Designing a minibinder against a bacterial VRR-NUC domain

Our target is a bacterial VRR-NUC domain-containing protein, possibly just one domain of it. The site we will look at spans a helix near its N-terminus, a helix near its C-terminus and the adjoining loops.

The target sequence: MKSKKVPEKDITRSIRAYLTLRKVFHWKVFQTLGSTPGISDILGILPCRCECGRRYGRMLAIEVKTARGRLSEAQENFLRNAEEAGAVAVVARGVTDLIERGI

The starting binder, 80 residues long: MSFEELIELLEFLADQGRFDELVSVVEAFAEENEEDDEDSFFAREFAKMFRVALEEGNDRLTRSEFKIFIRFLRDFFEED

The predicted pose of the binder on its target:
Amino acid sequence: MKSKKVPEKDITRSIRAYLTLRKVFHWKVFQTLGSTPGISDILGILPCRCECGRRYGRMLAIEVKTARGRLSEAQENFLRNAEEAGAVAVVARGVTDLIERGI
Amino acid sequence: MSFEELIELLEFLADQGRFDELVSVVEAFAEENEEDDEDSFFAREFAKMFRVALEEGNDRLTRSEFKIFIRFLRDFFEED
């Protein structure tokens, strides 16, 4: 079945192309020994402005999953902790998930 | 229409500044490719991206963004 042939790396490439189009500063995370458990696949900084005119950045965390991929407990915890801290945390299976979040 | 032919058409339309036609072509290509393979996935993803770019862009900004996307498309499919 062809739906099982879209690997996570292709979804990641699509999402990064979208973020580049939207001029969102982002980078791909490669987990190492010192990485926080469950850290998302893509991190970034959303540009924001307060009414005072000052610029600030809001953290963006994107966990990339295939159509049938499931989050691990560590991944769920990371996204929840990020969102509770004020970040934008998204599970993305395609660019639609970012578009629906207003990104 | 093959994906290479699509890329060539998109580059032509972008060079002509015909971005509304460009998005319509990508959307039509995505509709013709309803399968769940990699090419169909990317066609649908790019149609969504181009629609957003058209709705939020202007001629100068939209042209630049489409050229970047077309370069990404070309590089991606040459790797595959």

On the target, the first of these helices displays D10, R13, S14, A17, Y18, L21 and R22, and the other offers V95, T96 and I99. Every structure and binding effect you will see is computed, and none is measured. We compare each candidate with the baseline, the best design so far. Our first baseline, the starting binder, has no reliable predicted placement on the target.

Candidate 1. We begin with F76R, in the binder's fourth helix, and it is predicted to bind worse. An aromatic ring gives way to a positive charge, but neither version docks convincingly, so contacts cannot tell us why.

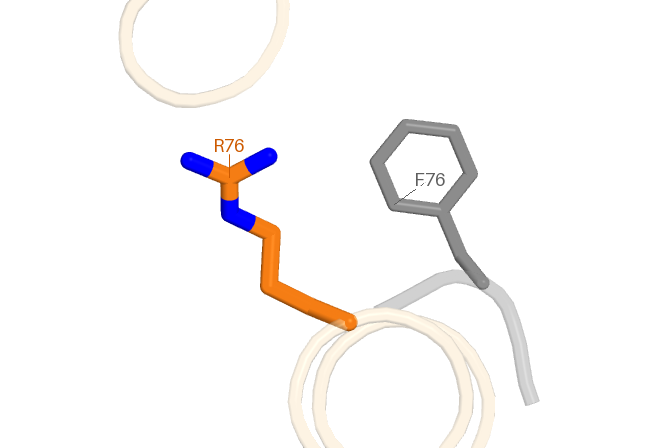
F76R, with the old binder overlaid on the new pose and no target residue near enough to draw; close-ups show old side chains gray, new ones orange and target residues blue. Throughout, dashed lines are the polar contacts of just the one model drawn; the description keeps to bonds found in a majority of the models.

Candidate 2. Next come E35Q in a loop, E56Y in helix 3 and F72L in helix 4, and together they underperform in silico. Two acids and a phenylalanine are replaced at once, and the placement stays uncertain, so we cannot single out a cause.

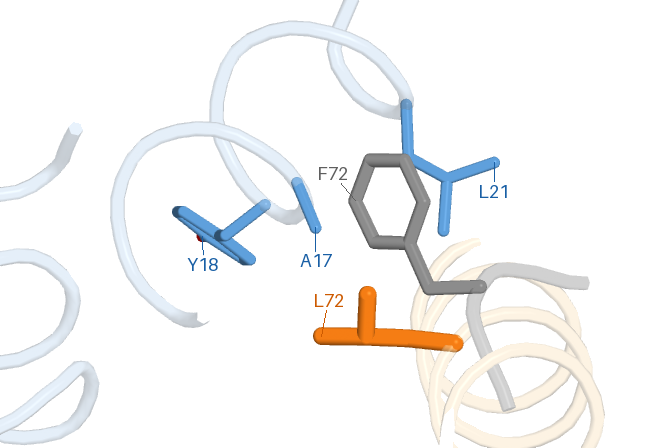
F72L near target A17, Y18 and L21, with the old binder overlaid on the new pose.

Candidate 3. With F72V alone, computed binding is essentially unchanged. The smaller valine just grazes target L21, but the phenylalanine has no dependable pose for comparison. We keep F72.

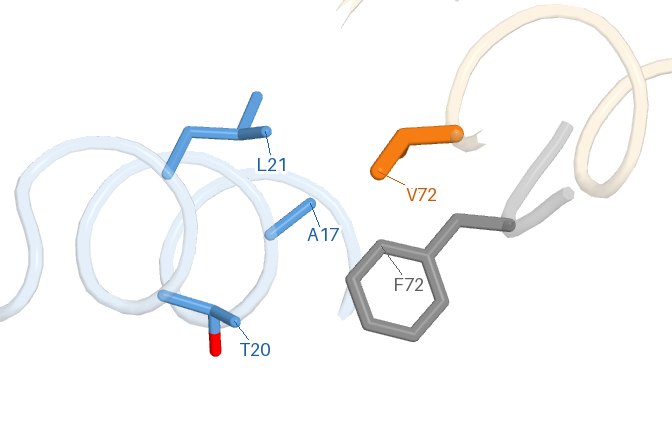
F72V with target A17, T20 and L21.

Candidate 4. The replacement E56S is predicted to destabilize the complex. Serine gives up glutamate's reach and negative charge, though with neither design settling on the target, the reason stays open.

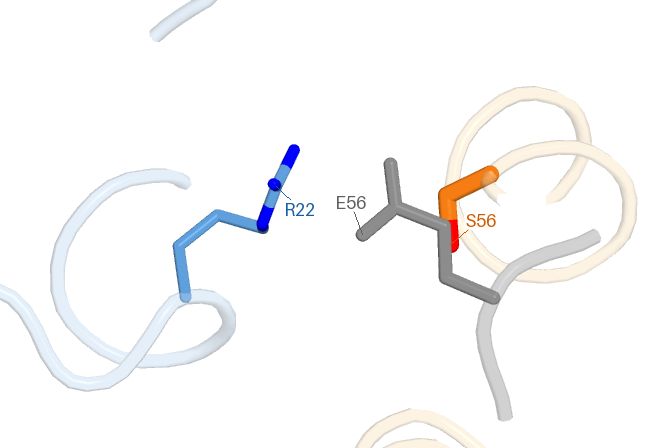
E56S with target R22.

Candidate 5. Now take A53L, in helix 3, which is predicted to bind better. We get a credible pose, with the new leucine resting against target L21. Plausibly the longer hydrocarbon chain covers a greasy spot that alanine cannot reach. This becomes our baseline.

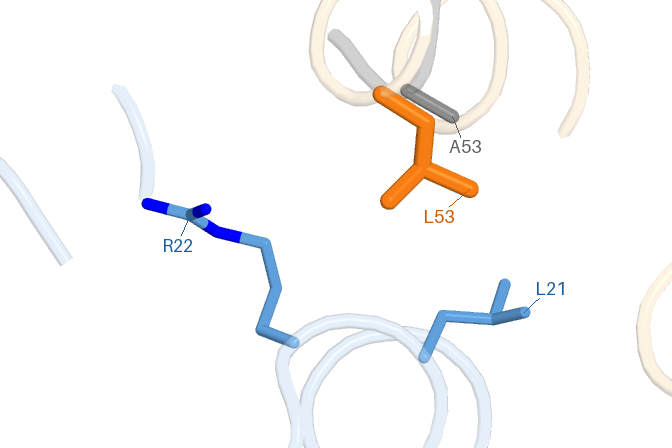
A53L with target L21 and R22.

Candidate 6. For F41D, also in helix 3, computed binding stays about level. The phenylalanine lies against target V6 and I11, while the aspartate finds no lasting partner. The binder also sits differently, so this is no clean test of the ring's worth. F41 stays.

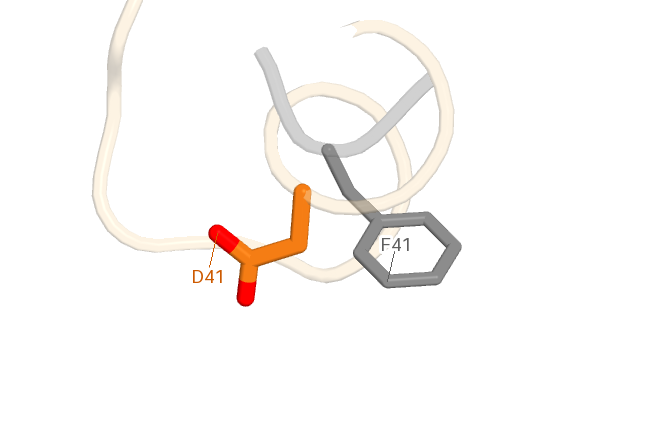
F41D, with the old binder overlaid on the new pose and no target residue near enough to draw.

Candidate 7. With V52M, in the same helix, computed binding goes down. The baseline's valine nestles among target Y18, R22 and I99, and with methionine the pose becomes unreliable. We might infer that this spot suits a compact side chain better than a long, flexible one.

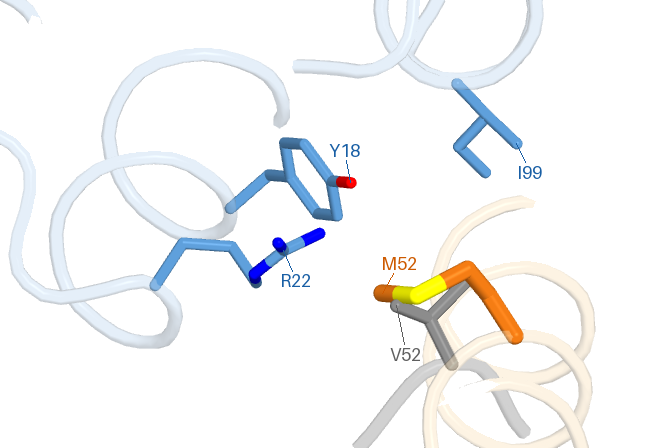
V52M with target Y18, R22 and I99.

Candidate 8. One turn back along the helix, M49I is predicted to stabilize the complex. Methionine spreads across target S14, A17, Y18, L21 and V95, whereas isoleucine keeps only Y18 and V95. Meanwhile, binder E38 reaches target S3, F46 reaches A17, and E56 reaches R22. The shorter, stiffer side chain may let the whole helix seat more closely. We carry I49 forward.

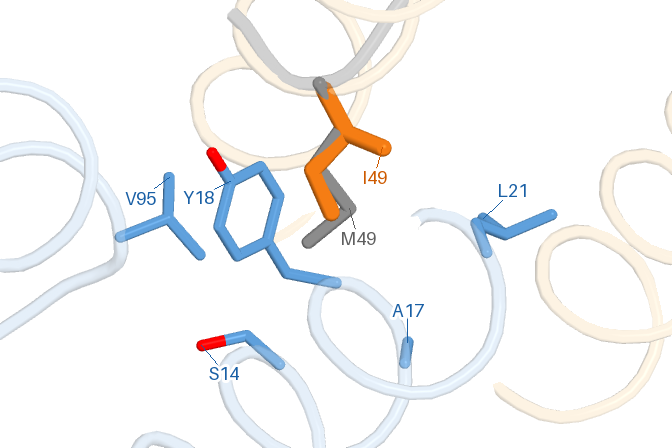
M49I with target S14, A17, Y18, L21 and V95.

Candidate 9. The replacement F42L, in helix 3, makes little difference to predicted binding. The ring leans on target D10, which leucine only brushes. That suggests this contact, between a nonpolar group and an acid, contributes little. The baseline stands.

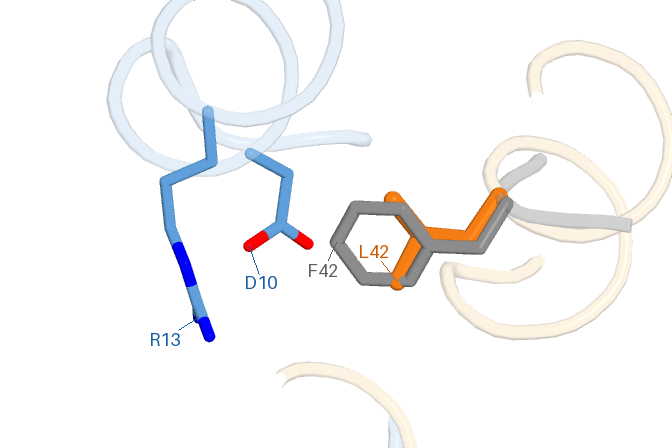
F42L with target D10 and R13.

Candidate 10. We turn to I49L, and it is predicted to bind far worse. The packing of isoleucine against target Y18 and V95 gives way to no trustworthy pose at all. These two side chains are isomers, so shape is the likely explanation: isoleucine branches right beside the backbone, which neither leucine nor methionine does.

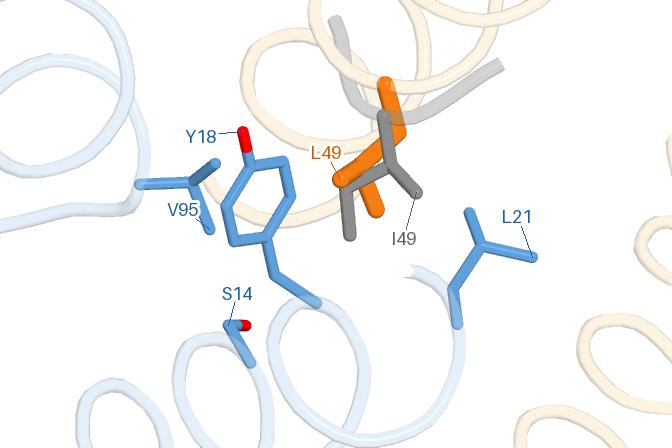
I49L with target S14, Y18, L21 and V95.

Candidate 11. Here we have F46H in helix 3, with I68R and F69Y in helix 4, and computed binding drops sharply. In the baseline, F46 touches target A17, while I68 and F69 lie against target L21. The candidate has no convincing placement. Putting polar or charged groups on this nonpolar patch is probably costly, but we cannot divide the blame.

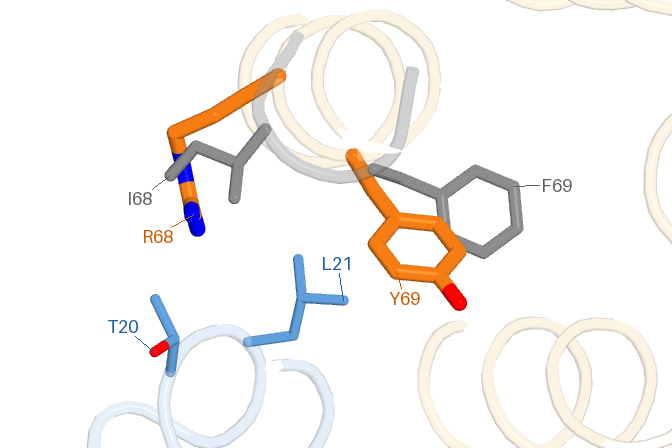
I68R and F69Y near target T20 and L21, with the candidate overlaid on the baseline's pose.

Candidate 12. The replacement F76M underperforms in silico. In this baseline the ring covers target R13, S14 and A17; methionine retains only R13, and binder E56 loses touch with target R22. A broad, flat ring seems to fit here better than a flexible chain, which also agrees with our earlier arginine result.

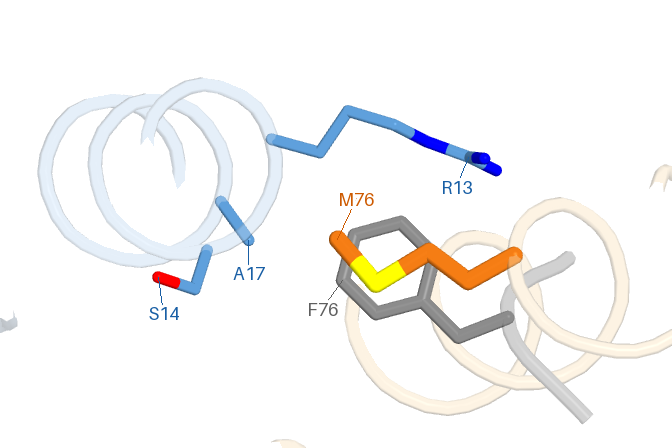
F76M with target R13, S14 and A17.

Candidate 13. With F41Y, the complex is predicted to be less stable. Phenylalanine now contacts target V6, I11 and S14, but tyrosine holds only V6. Binder E38 also slips off target S3 and P7, and binder E45 loses its hydrogen bond to target S14. The added hydroxyl may be hard to accommodate in this pose; aspartate, remember, fares about as well as phenylalanine in a different one.

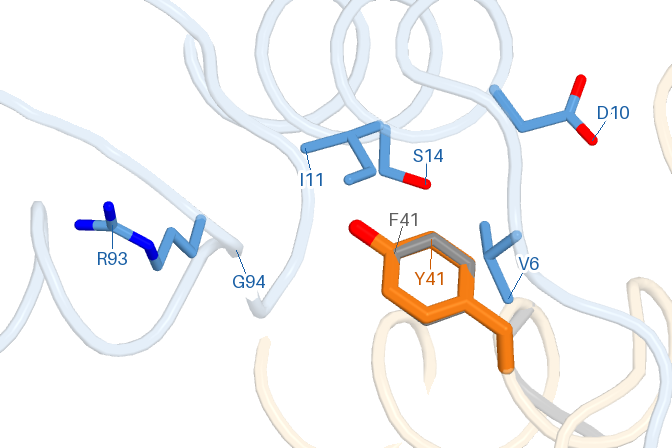
F41Y with target V6, D10, I11, S14, R93 and G94.

Candidate 14. Next is E38S, early in helix 3, and computed binding goes up. Glutamate touches target S3, P7 and D10, which puts two negative charges side by side. Serine instead forms a hydrogen bond with D10. Trading repulsion for a hydrogen bond probably outweighs the lost packing, and this is our new baseline.

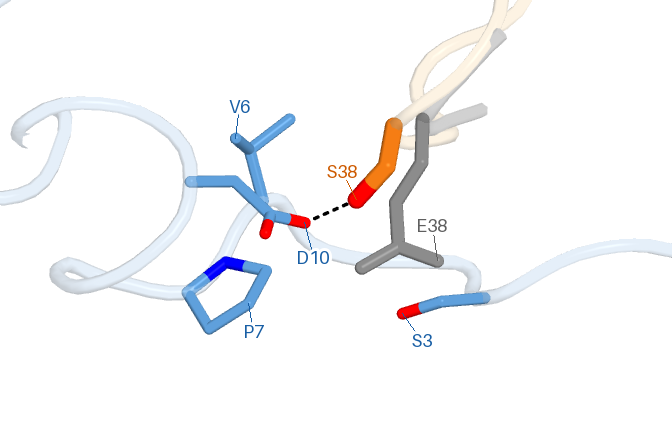
E38S with target S3, V6, P7 and D10.

Candidate 15. We combine N58G and T62S, both in a loop, with F69A, and the result is predicted to bind far better. Neither loop position has a persistent target contact before or after, and alanine still touches target L21. Binder F76 picks up target A17 again and E79 meets R13, while F41 lets go of S14, F46 of A17, and L53 of L21. Smaller side chains may let helix 4 settle against the target, but no replacement is tested alone. All three go forward.

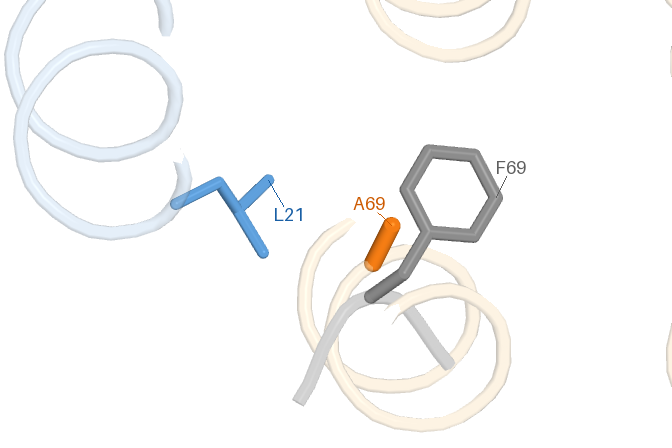
F69A with target L21.

Candidate 16. Now consider D37V in a loop, together with A69F and F76V: predicted binding falls steeply. Aspartate 37 touches target K4, and valine extends that to K5 and V6, though without a charge to complement the lysines. The pose shifts, F69 only skims L21, V76 hardly reaches R13 and leaves A17, and binder E79 loses R13. A loosened helix 4 could explain this, although the three effects cannot be separated.

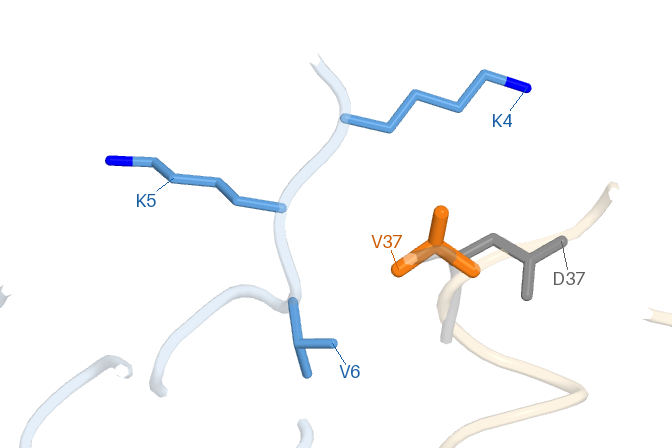
D37V with target K4, K5 and V6.

So our best design is candidate 15, carrying E38S, M49I, A53L, N58G, T62S and F69A. It is predicted to bind far better than the start, and its modelled interface is confident.

Its sequence: MSFEELIELLEFLADQGRFDELVSVVEAFAEENEEDDSDSFFAREFAKIFRVLLEEGGDRLSRSEFKIAIRFLRDFFEED

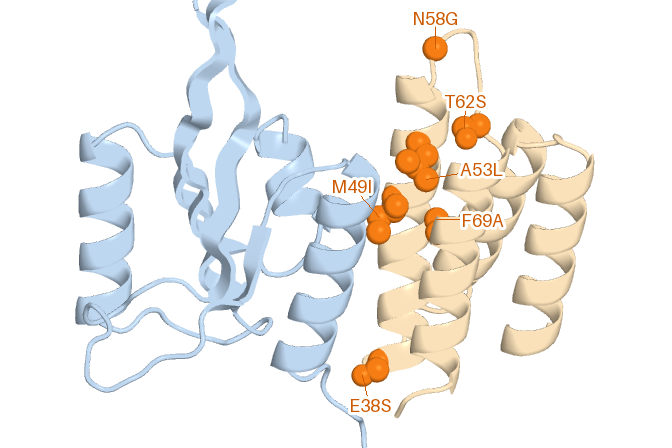
The whole final complex, with the target pale blue, the binder pale orange and side chains that differ from the start as orange spheres.

What does this target want from a binder? At the center, the predictions favor compact, branched hydrophobic side chains on helix 3: I49 against target Y18 and V95, and V52 against Y18, R22 and I99. They also favor phenylalanine at 41, on target V6 and I11, and at 76, on R13 and A17. Binder I68, A69 and F72 surround target L21, although the small residue at 69 is supported only in combination. L53 helps when introduced but ends without a lasting contact.

Around that core, the predictions favor matched polar groups, most clearly a small, neutral hydrogen bond donor at 38 facing target D10. In the final model, binder E45 hydrogen bonds to target S14 and the V95 backbone, and K48 to T96, while E56 and E79 form salt bridges with R22 and R13. Of these four, only position 56 is tested, and only before a reliable pose exists.

The predictions argue against an acid at 38, leucine or methionine at 49, methionine at 52, tyrosine at 41, losing the ring at 76 and, more tentatively, polar groups against target A17 and L21.